# Side-chain edits to a nanobody against aphid ACYPI010104

Target, the ACYPI010104 protein from Aphidomorpha: MSSSALEKIPDVDIDDKGRYKYILIKVTDQNDSSNLSKYVVRGGQRFDFHADVYDNFKKCVKPDELNVTTRILGGGWLEHGEKSILVEGASVQYGPADHSITANILKKAFPDFEISCNNTS

Starting nanobody (both chains are numbered sequentially): DVQLVESGGGLVQPGGSLRLSCAYSGSISSIFYIDWYRQAPGKERELVAGIAVRGEYYADSTNYADSVKGRFTISRDSAKNTVYLQMNSLKPEDTAVYYCNADASRGGTLVEYWGQGTQVTVSS

Modelled complex:
Amino acid sequence: MSSSALEKIPDVDIDDKGRYKYILIKVTDQNDSSNLSKYVVRGGQRFDFHADVYDNFKKCVKPDELNVTTRILGGGWLEHGEKSILVEGASVQYGPADHSITANILKKAFPDFEISCNNTS
Amino acid sequence: DVQLVESGGGLVQPGGSLRLSCAYSGSISSIFYIDWYRQAPGKERELVAGIAVRGEYYADSTNYADSVKGRFTISRDSAKNTVYLQMNSLKPEDTAVYYCNADASRGGTLVEYWGQGTQVTVSS
């Protein structure tokens, strides 16, 4: 089963090298009764707050126009090196994401990278 | 793991009110959201209302299905580990089994936990 609406939403949209804020988002297709979902990662250096990352995601993707609902699953920090990515920490606003989930998504997007996470409770 | 126990269902006349409770226990720090769903006979289960449980500023943020906006209110008492659904101006179409759901993480995956449900019947 596939969703054309969810296919229009990239699994990962992050900046190149740097250390910056990220959020984990659940997106759910509301166009039919299947209610298929996936999890997407968003982050970037230009964002002062985790809420700015989410606002930019909604502005770029326009989930209402796709009949897709979105739900924030926390955030943290992403350190993007040359061949490595580390995800860790928490958003004060949204709480910590489960960085293991983010890492699994990033491993698929960056198969040649060393992907790691630190889930401090 | 997370355990959810609903209570507060019953028989009520149209226009009446009920308050449902969902007590949650176990690995509660793993929970992102607590939601109420309902399922009427012959219908698919549908989201009624949800409430966020994480984030210093985001916790207790709510969402509602259009069909219940203005009539139902979801709230949380974190000291009692309980989420409430206050249902006012009840209609026959609100008749359903109401389920509590936790959207959570376990072992690096996202999982949902479900309660057993509580029956709400709106009939004269």

All structures and binding outcomes come from computational prediction, not from experiment.

## CDR loop contacts

Round 1 introduced R54Q in CDR2 and G108I in CDR3, and predicted binding was stronger. Binder G108 had only grazed the target, whereas isoleucine lay against target helix residues S100 and N104, plausibly filling unused space. Binder Q54 gave up the arginine's hydrogen bond to the target P96 backbone and just brushed target Y94. Neither edit was tested alone, and both were carried into the current lead.

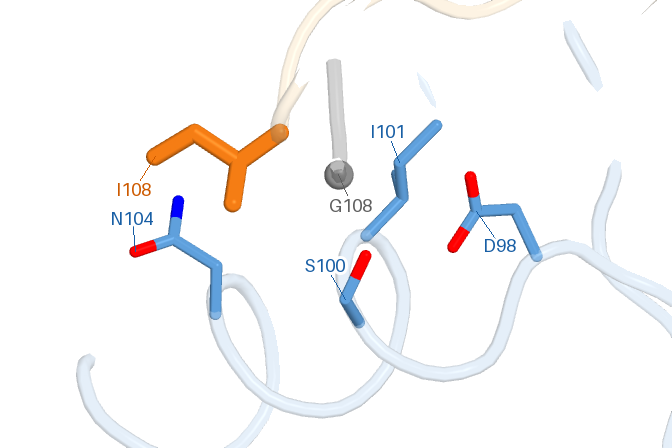
G108I beside target D98, S100, I101 and N104, with the old side chain gray, the new one orange and target residues blue. Only one of the repeated predictions is pictured each time, with dashes for its possible hydrogen bonds; the text counts only contacts that most of the models share.

Round 2 paired Y58I in CDR2 with D103G in CDR3 and ranked far lower than the current lead. Binder Y58 had rested on target Q93 and Y94, and binder D103 had formed salt bridges with target K26 and R71. The variant could not be placed reliably, perhaps because glycine left those positive charges less well compensated.

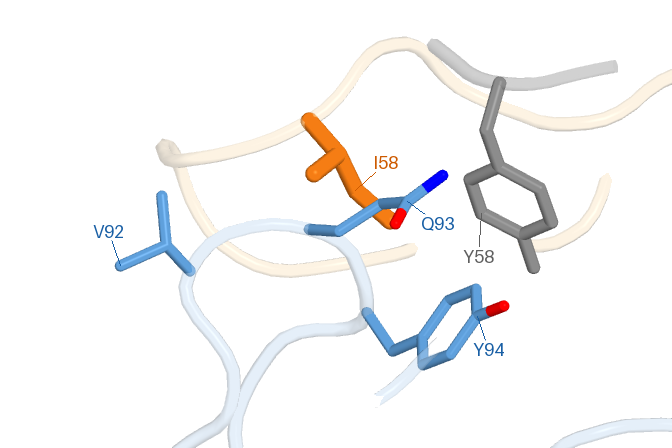
Y58I, overlaid on the earlier complex, with target V92, Q93 and Y94.

In round 3, G50A in CDR2 and L110I in CDR3 gave a much poorer predicted binder. Binder G50 had skimmed target R71, while binder L110 had sat against the hydrophobic side chains of target Y39, L73 and I101. Isoleucine branches closer to the backbone and may have fitted that patch less well, but no dependable complex emerged to show it.

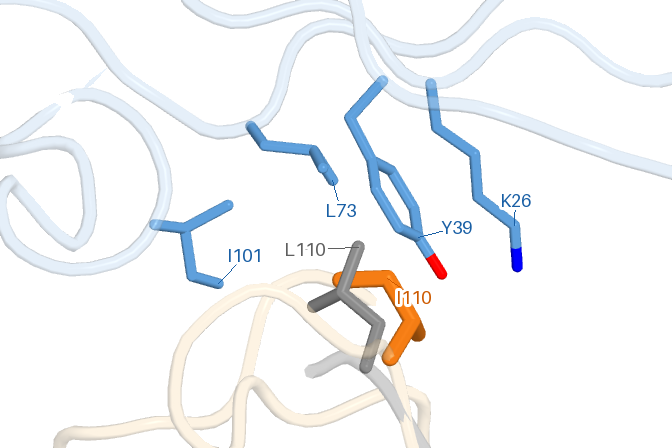
L110I, superimposed on the earlier complex, near target K26, Y39, L73 and I101.

Round 4 combined G55S and Y58V, both in CDR2, and was computed to be strongly unfavorable. Binder S55 kept no consistent target contact, and binder V58 traded the tyrosine's packing on target Q93 and Y94 for a backbone hydrogen bond with Q93. The nanobody shifted, and its Y33 lost its hold on target I72 and L73, suggesting that CDR2 influenced how CDR1 was seated.

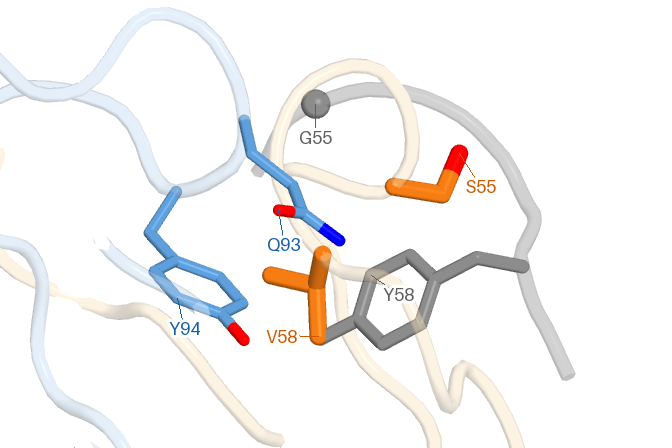
Y58V and G55S with target Q93 and Y94, the old binder overlaid on the new complex.

## CDR1 and CDR3 at the target strands and adjoining loops

With D35Y in CDR1 and G107L in CDR3, round 5 showed far weaker predicted binding. Tyrosine could not reproduce the salt bridge from binder D35 to target R71, and leucine added bulk where binder G107 had passed close to target D98, S100 and I101. Either could have been responsible, as the binding geometry remained uncertain.

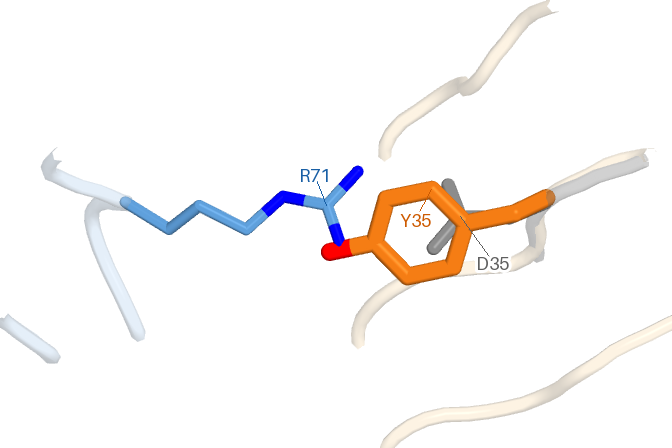
D35Y, laid over the earlier complex, with target R71.

Round 6 brought Y33R and D35E in CDR1 together with T109S in CDR3, and ranked far lower. Binder Y33 had lain against target R71 and L73 and hydrogen-bonded to the I72 backbone; binder T109 had made only slight contact with target I101. No reliable complex was obtained. Arginine may have been repelled by target R71, and the longer glutamate may have misplaced the charge at binder position 35.

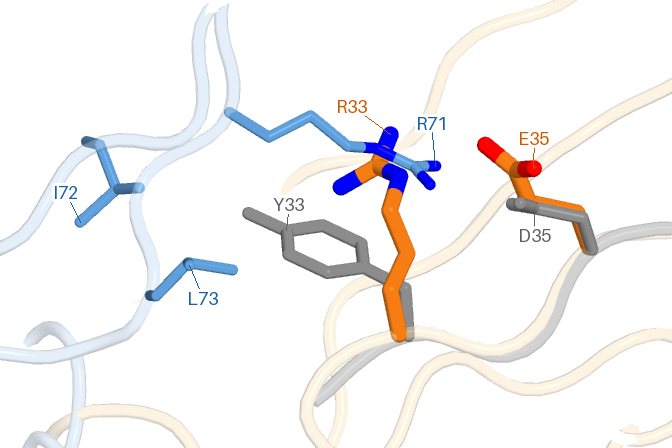
Y33R and D35E, superimposed on the earlier complex, with target R71, I72 and L73.

Round 7 made Q54R and E56R in CDR2 and I108G in CDR3, producing a much poorer predicted binder. The two reversions restored the hydrogen bond from binder R54 to target P96 but removed the isoleucine's packing on target S100 and N104. Binder R56 made a backbone hydrogen bond with target V92 rather than Q93. The result was consistent with a useful role for binder I108, without isolating it.

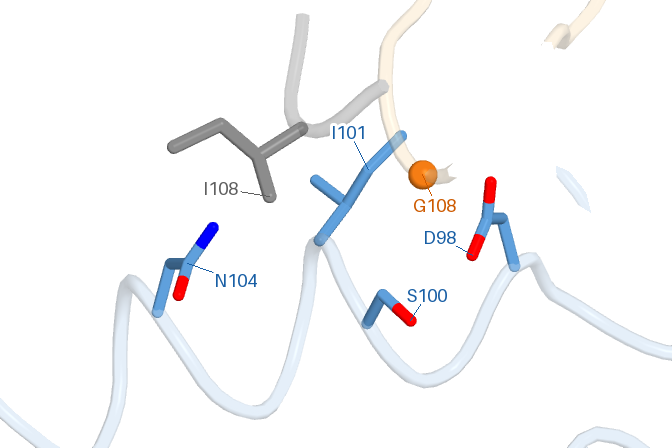
I108G with target D98, S100, I101 and N104.

Y58T in CDR2 and S105F in CDR3, the edits of round 8, were computed to be highly unfavorable. Binder T58 lost the tyrosine's contacts with target Q93 and Y94. Binder F105 reached target L73 and I101 but forfeited the serine's hydrogen bond to target D98, while binder Y33 came away from L73. The new hydrophobic contacts apparently did not offset these losses.

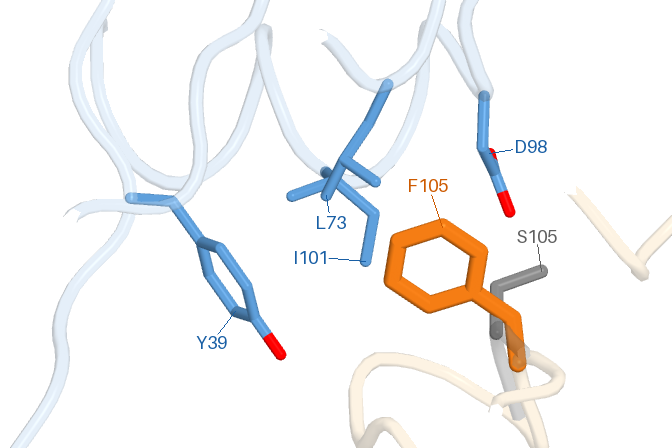
S105F among target Y39, L73, D98 and I101.

Round 9 tested Y33F, D103W and L110W, and predicted binding was much weaker. The edits removed the hydroxyl of binder Y33 and the charge that binder D103 had offered target K26 and R71. Two tryptophans may also have crowded the surface around target Y39, L73 and I101, although the prediction settled on no clear arrangement.

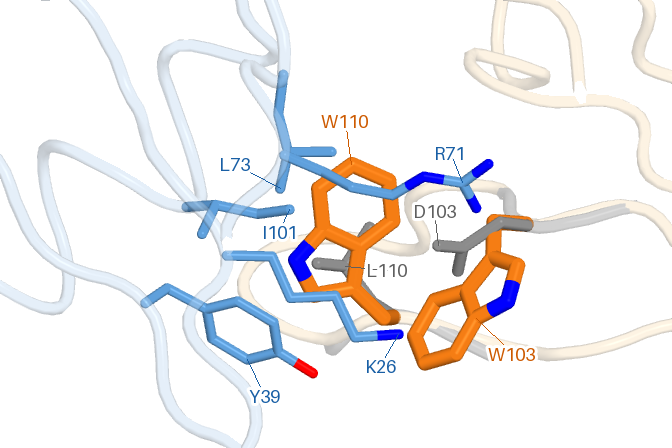
L110W and D103W, overlaid on the earlier complex, with target K26, Y39, R71, L73 and I101.

In round 10, Y33T, D35Y and E56S ranked far below the current lead. These replaced binder residues that had, respectively, covered target R71 and L73, paired with the R71 charge, and made a backbone hydrogen bond with target Q93. The complex was again poorly defined, and as in round 5, losing the binder D35 salt bridge was a plausible contributor.

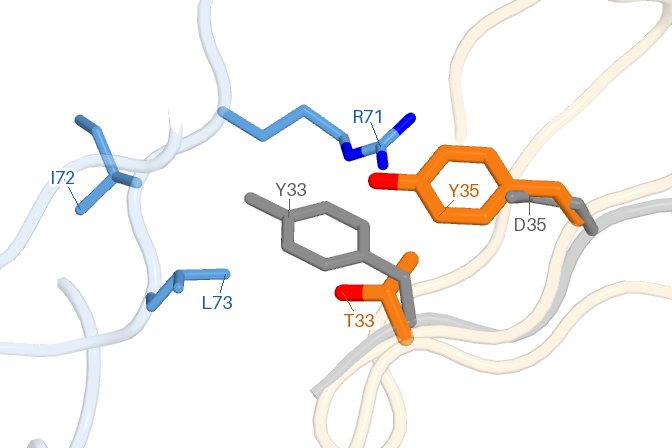
Y33T and D35Y with target R71, I72 and L73.

Round 11 changed neighboring CDR3 residues, T109D and L110Y, and yielded a poorer predicted binder. Binder D109 touched target I101 as lightly as threonine had. Binder Y110 kept the leucine's contacts with target Y39, L73 and I101 and added L24, but binder I108 lost target N104. The larger ring may have displaced the loop, though the contacts did not clearly explain the decline.

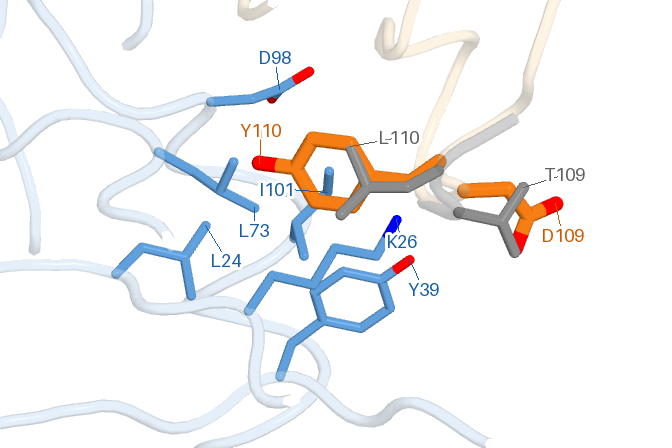
L110Y and T109D with target L24, K26, Y39, L73, D98 and I101.

For round 12, F32L and D35E in CDR1 were joined by G55I in CDR2, and predicted binding fell sharply. Binder F32 had rested on target L73, and binder G55 had skirted the target loop from V92 to G95. With no trustworthy placement the cause stayed unclear, but this second result with glutamate hinted that retaining the charge of binder D35 was not enough.

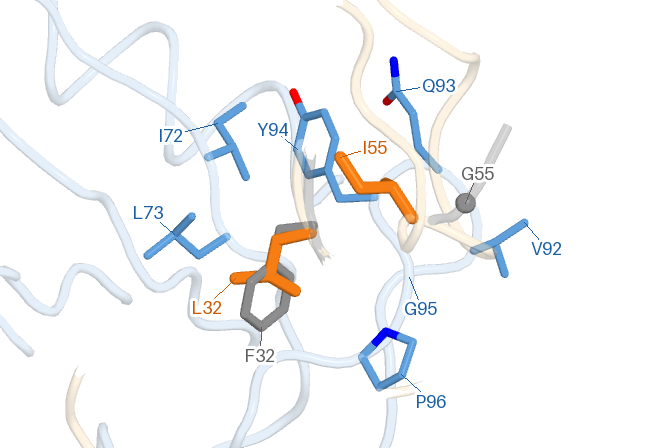
F32L and G55I, laid over the earlier complex, with target I72, L73 and V92 through P96.

Round 13, comprising L110P and E112W in CDR3, was computed to be very unfavorable. Binder P110 contacted target K26 and Y39 but no longer L73 or I101. Binder W112 only brushed target K26, where the glutamate had held no stable contact. The nanobody moved and its S105 lost the hydrogen bond to target D98, possibly because proline constrained the loop backbone.

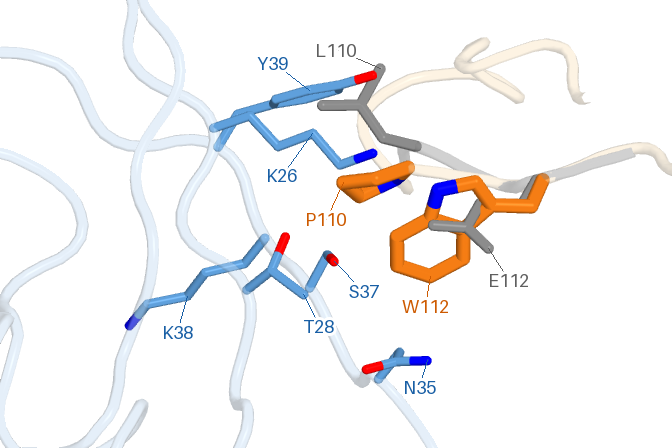
L110P and E112W with target K26, T28, N35, S37, K38 and Y39, the old binder overlaid on the new complex.

## The target surface from R71 to I101

Round 14 introduced F32K in CDR1 and G50W in CDR2, and ranked lower. Binder K32 stayed against target L73 and added a hydrogen bond to the P96 backbone, while binder W50 pressed on target R71, which glycine had scarcely reached. The accompanying shift cost a backbone hydrogen bond with target Q93 and a salt bridge from binder D60 to target K58. These changes alone did not account for the ranking.

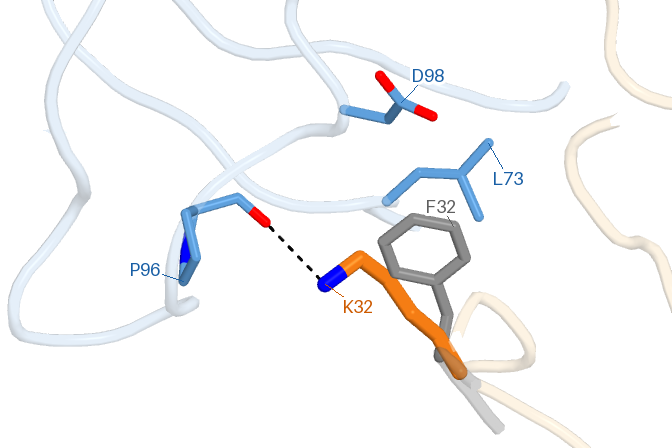
F32K with target L73, P96 and D98.

Round 15 combined Y33D in CDR1 with G55F and Y58D in CDR2, and predicted binding was far stronger. Binder D33 formed salt bridges with target K26 and R71 while keeping contact with L73, a likely better match for this positive patch than tyrosine. Binder F55 lay against target Y94 and G95, which glycine had only skimmed. Binder D58 kept contact with target Y94 and hydrogen-bonded to Q93, which the isoleucine, valine and threonine side chains tried earlier may have been too nonpolar or short to do.

The nanobody also repositioned, bringing its F32 onto target Y39, D98 and I101, although the binder D60 salt bridge to target K58 was lost. No single edit could be credited, and all three entered the current lead.

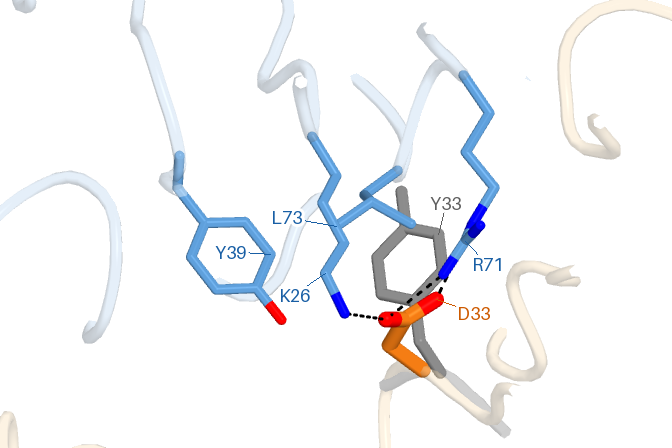
Y33D with target K26, Y39, R71 and L73, the old binder overlaid on the new complex.

In round 16, G50Q in CDR2 and S105N in CDR3 made a far poorer predicted binder than the new lead. Binder S105 had hydrogen-bonded to target D98 and touched I101, and binder G50 had lain near target R71. Both replacements were larger and may have lacked room, but the variant had no well-defined placement.

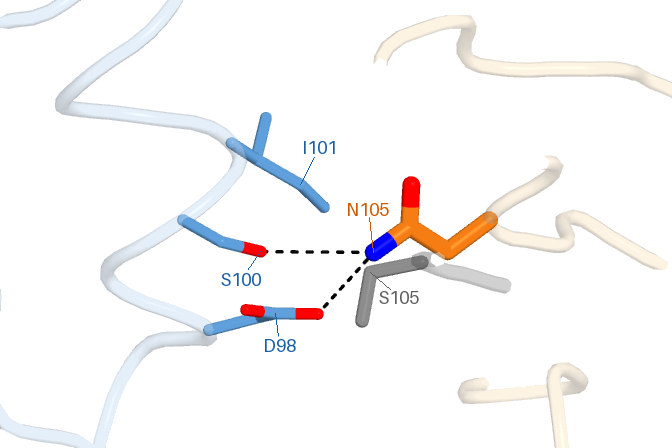
S105N with target D98, S100 and I101.

## The complex and what the target favors

The best design came from round 15 and carried Y33D, R54Q, G55F, Y58D and G108I. It ranked far higher than the starting nanobody, and its interface was predicted with confidence.

Final sequence: DVQLVESGGGLVQPGGSLRLSCAYSGSISSIFDIDWYRQAPGKERELVAGIAVQFEYDADSTNYADSVKGRFTISRDSAKNTVYLQMNSLKPEDTAVYYCNADASRGITLVEYWGQGTQVTVSS

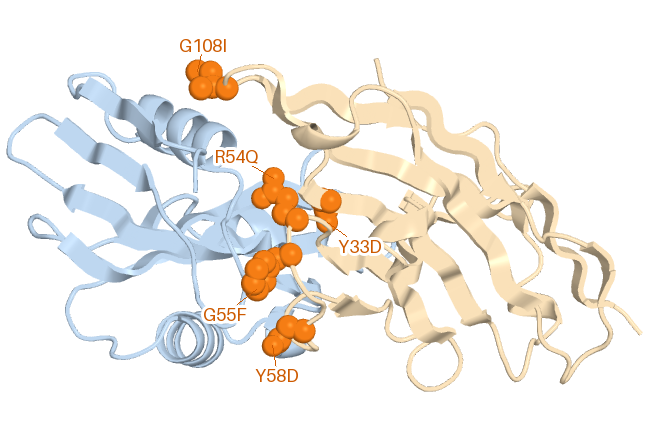
The whole final complex, with the target pale blue, the binder pale orange and side chains that differ from the start as orange spheres.

The predictions favored short acidic side chains facing target K26 and R71. Binder D33 and D35 paired with both, and D103 with K26. Beside this charged cluster, binder F32 and L110 covered the hydrophobic patch of target Y39, L73 and I101.

Along the target loop from Q93 to D98, the favored design offered an aromatic ring at binder position 55 and hydrogen-bonding side chains at Q54, D58 and S105. Binder I108 provided nonpolar bulk against target helix residues S100, N104 and K107. The unedited framework also took part, with binder D60, S61 and N63 hydrogen-bonding to the target strand from T69 to I72.

The predictions argued against replacing binder F32, D35, D103 or L110, enlarging G50 or S105, placing arginine at position 33, or using a beta-branched residue at 58. Because every round changed several residues, these cautions apply most firmly to the combinations tested. Overall, the modelled interface favored aspartates at the positive patch with closely fitted hydrophobic groups alongside.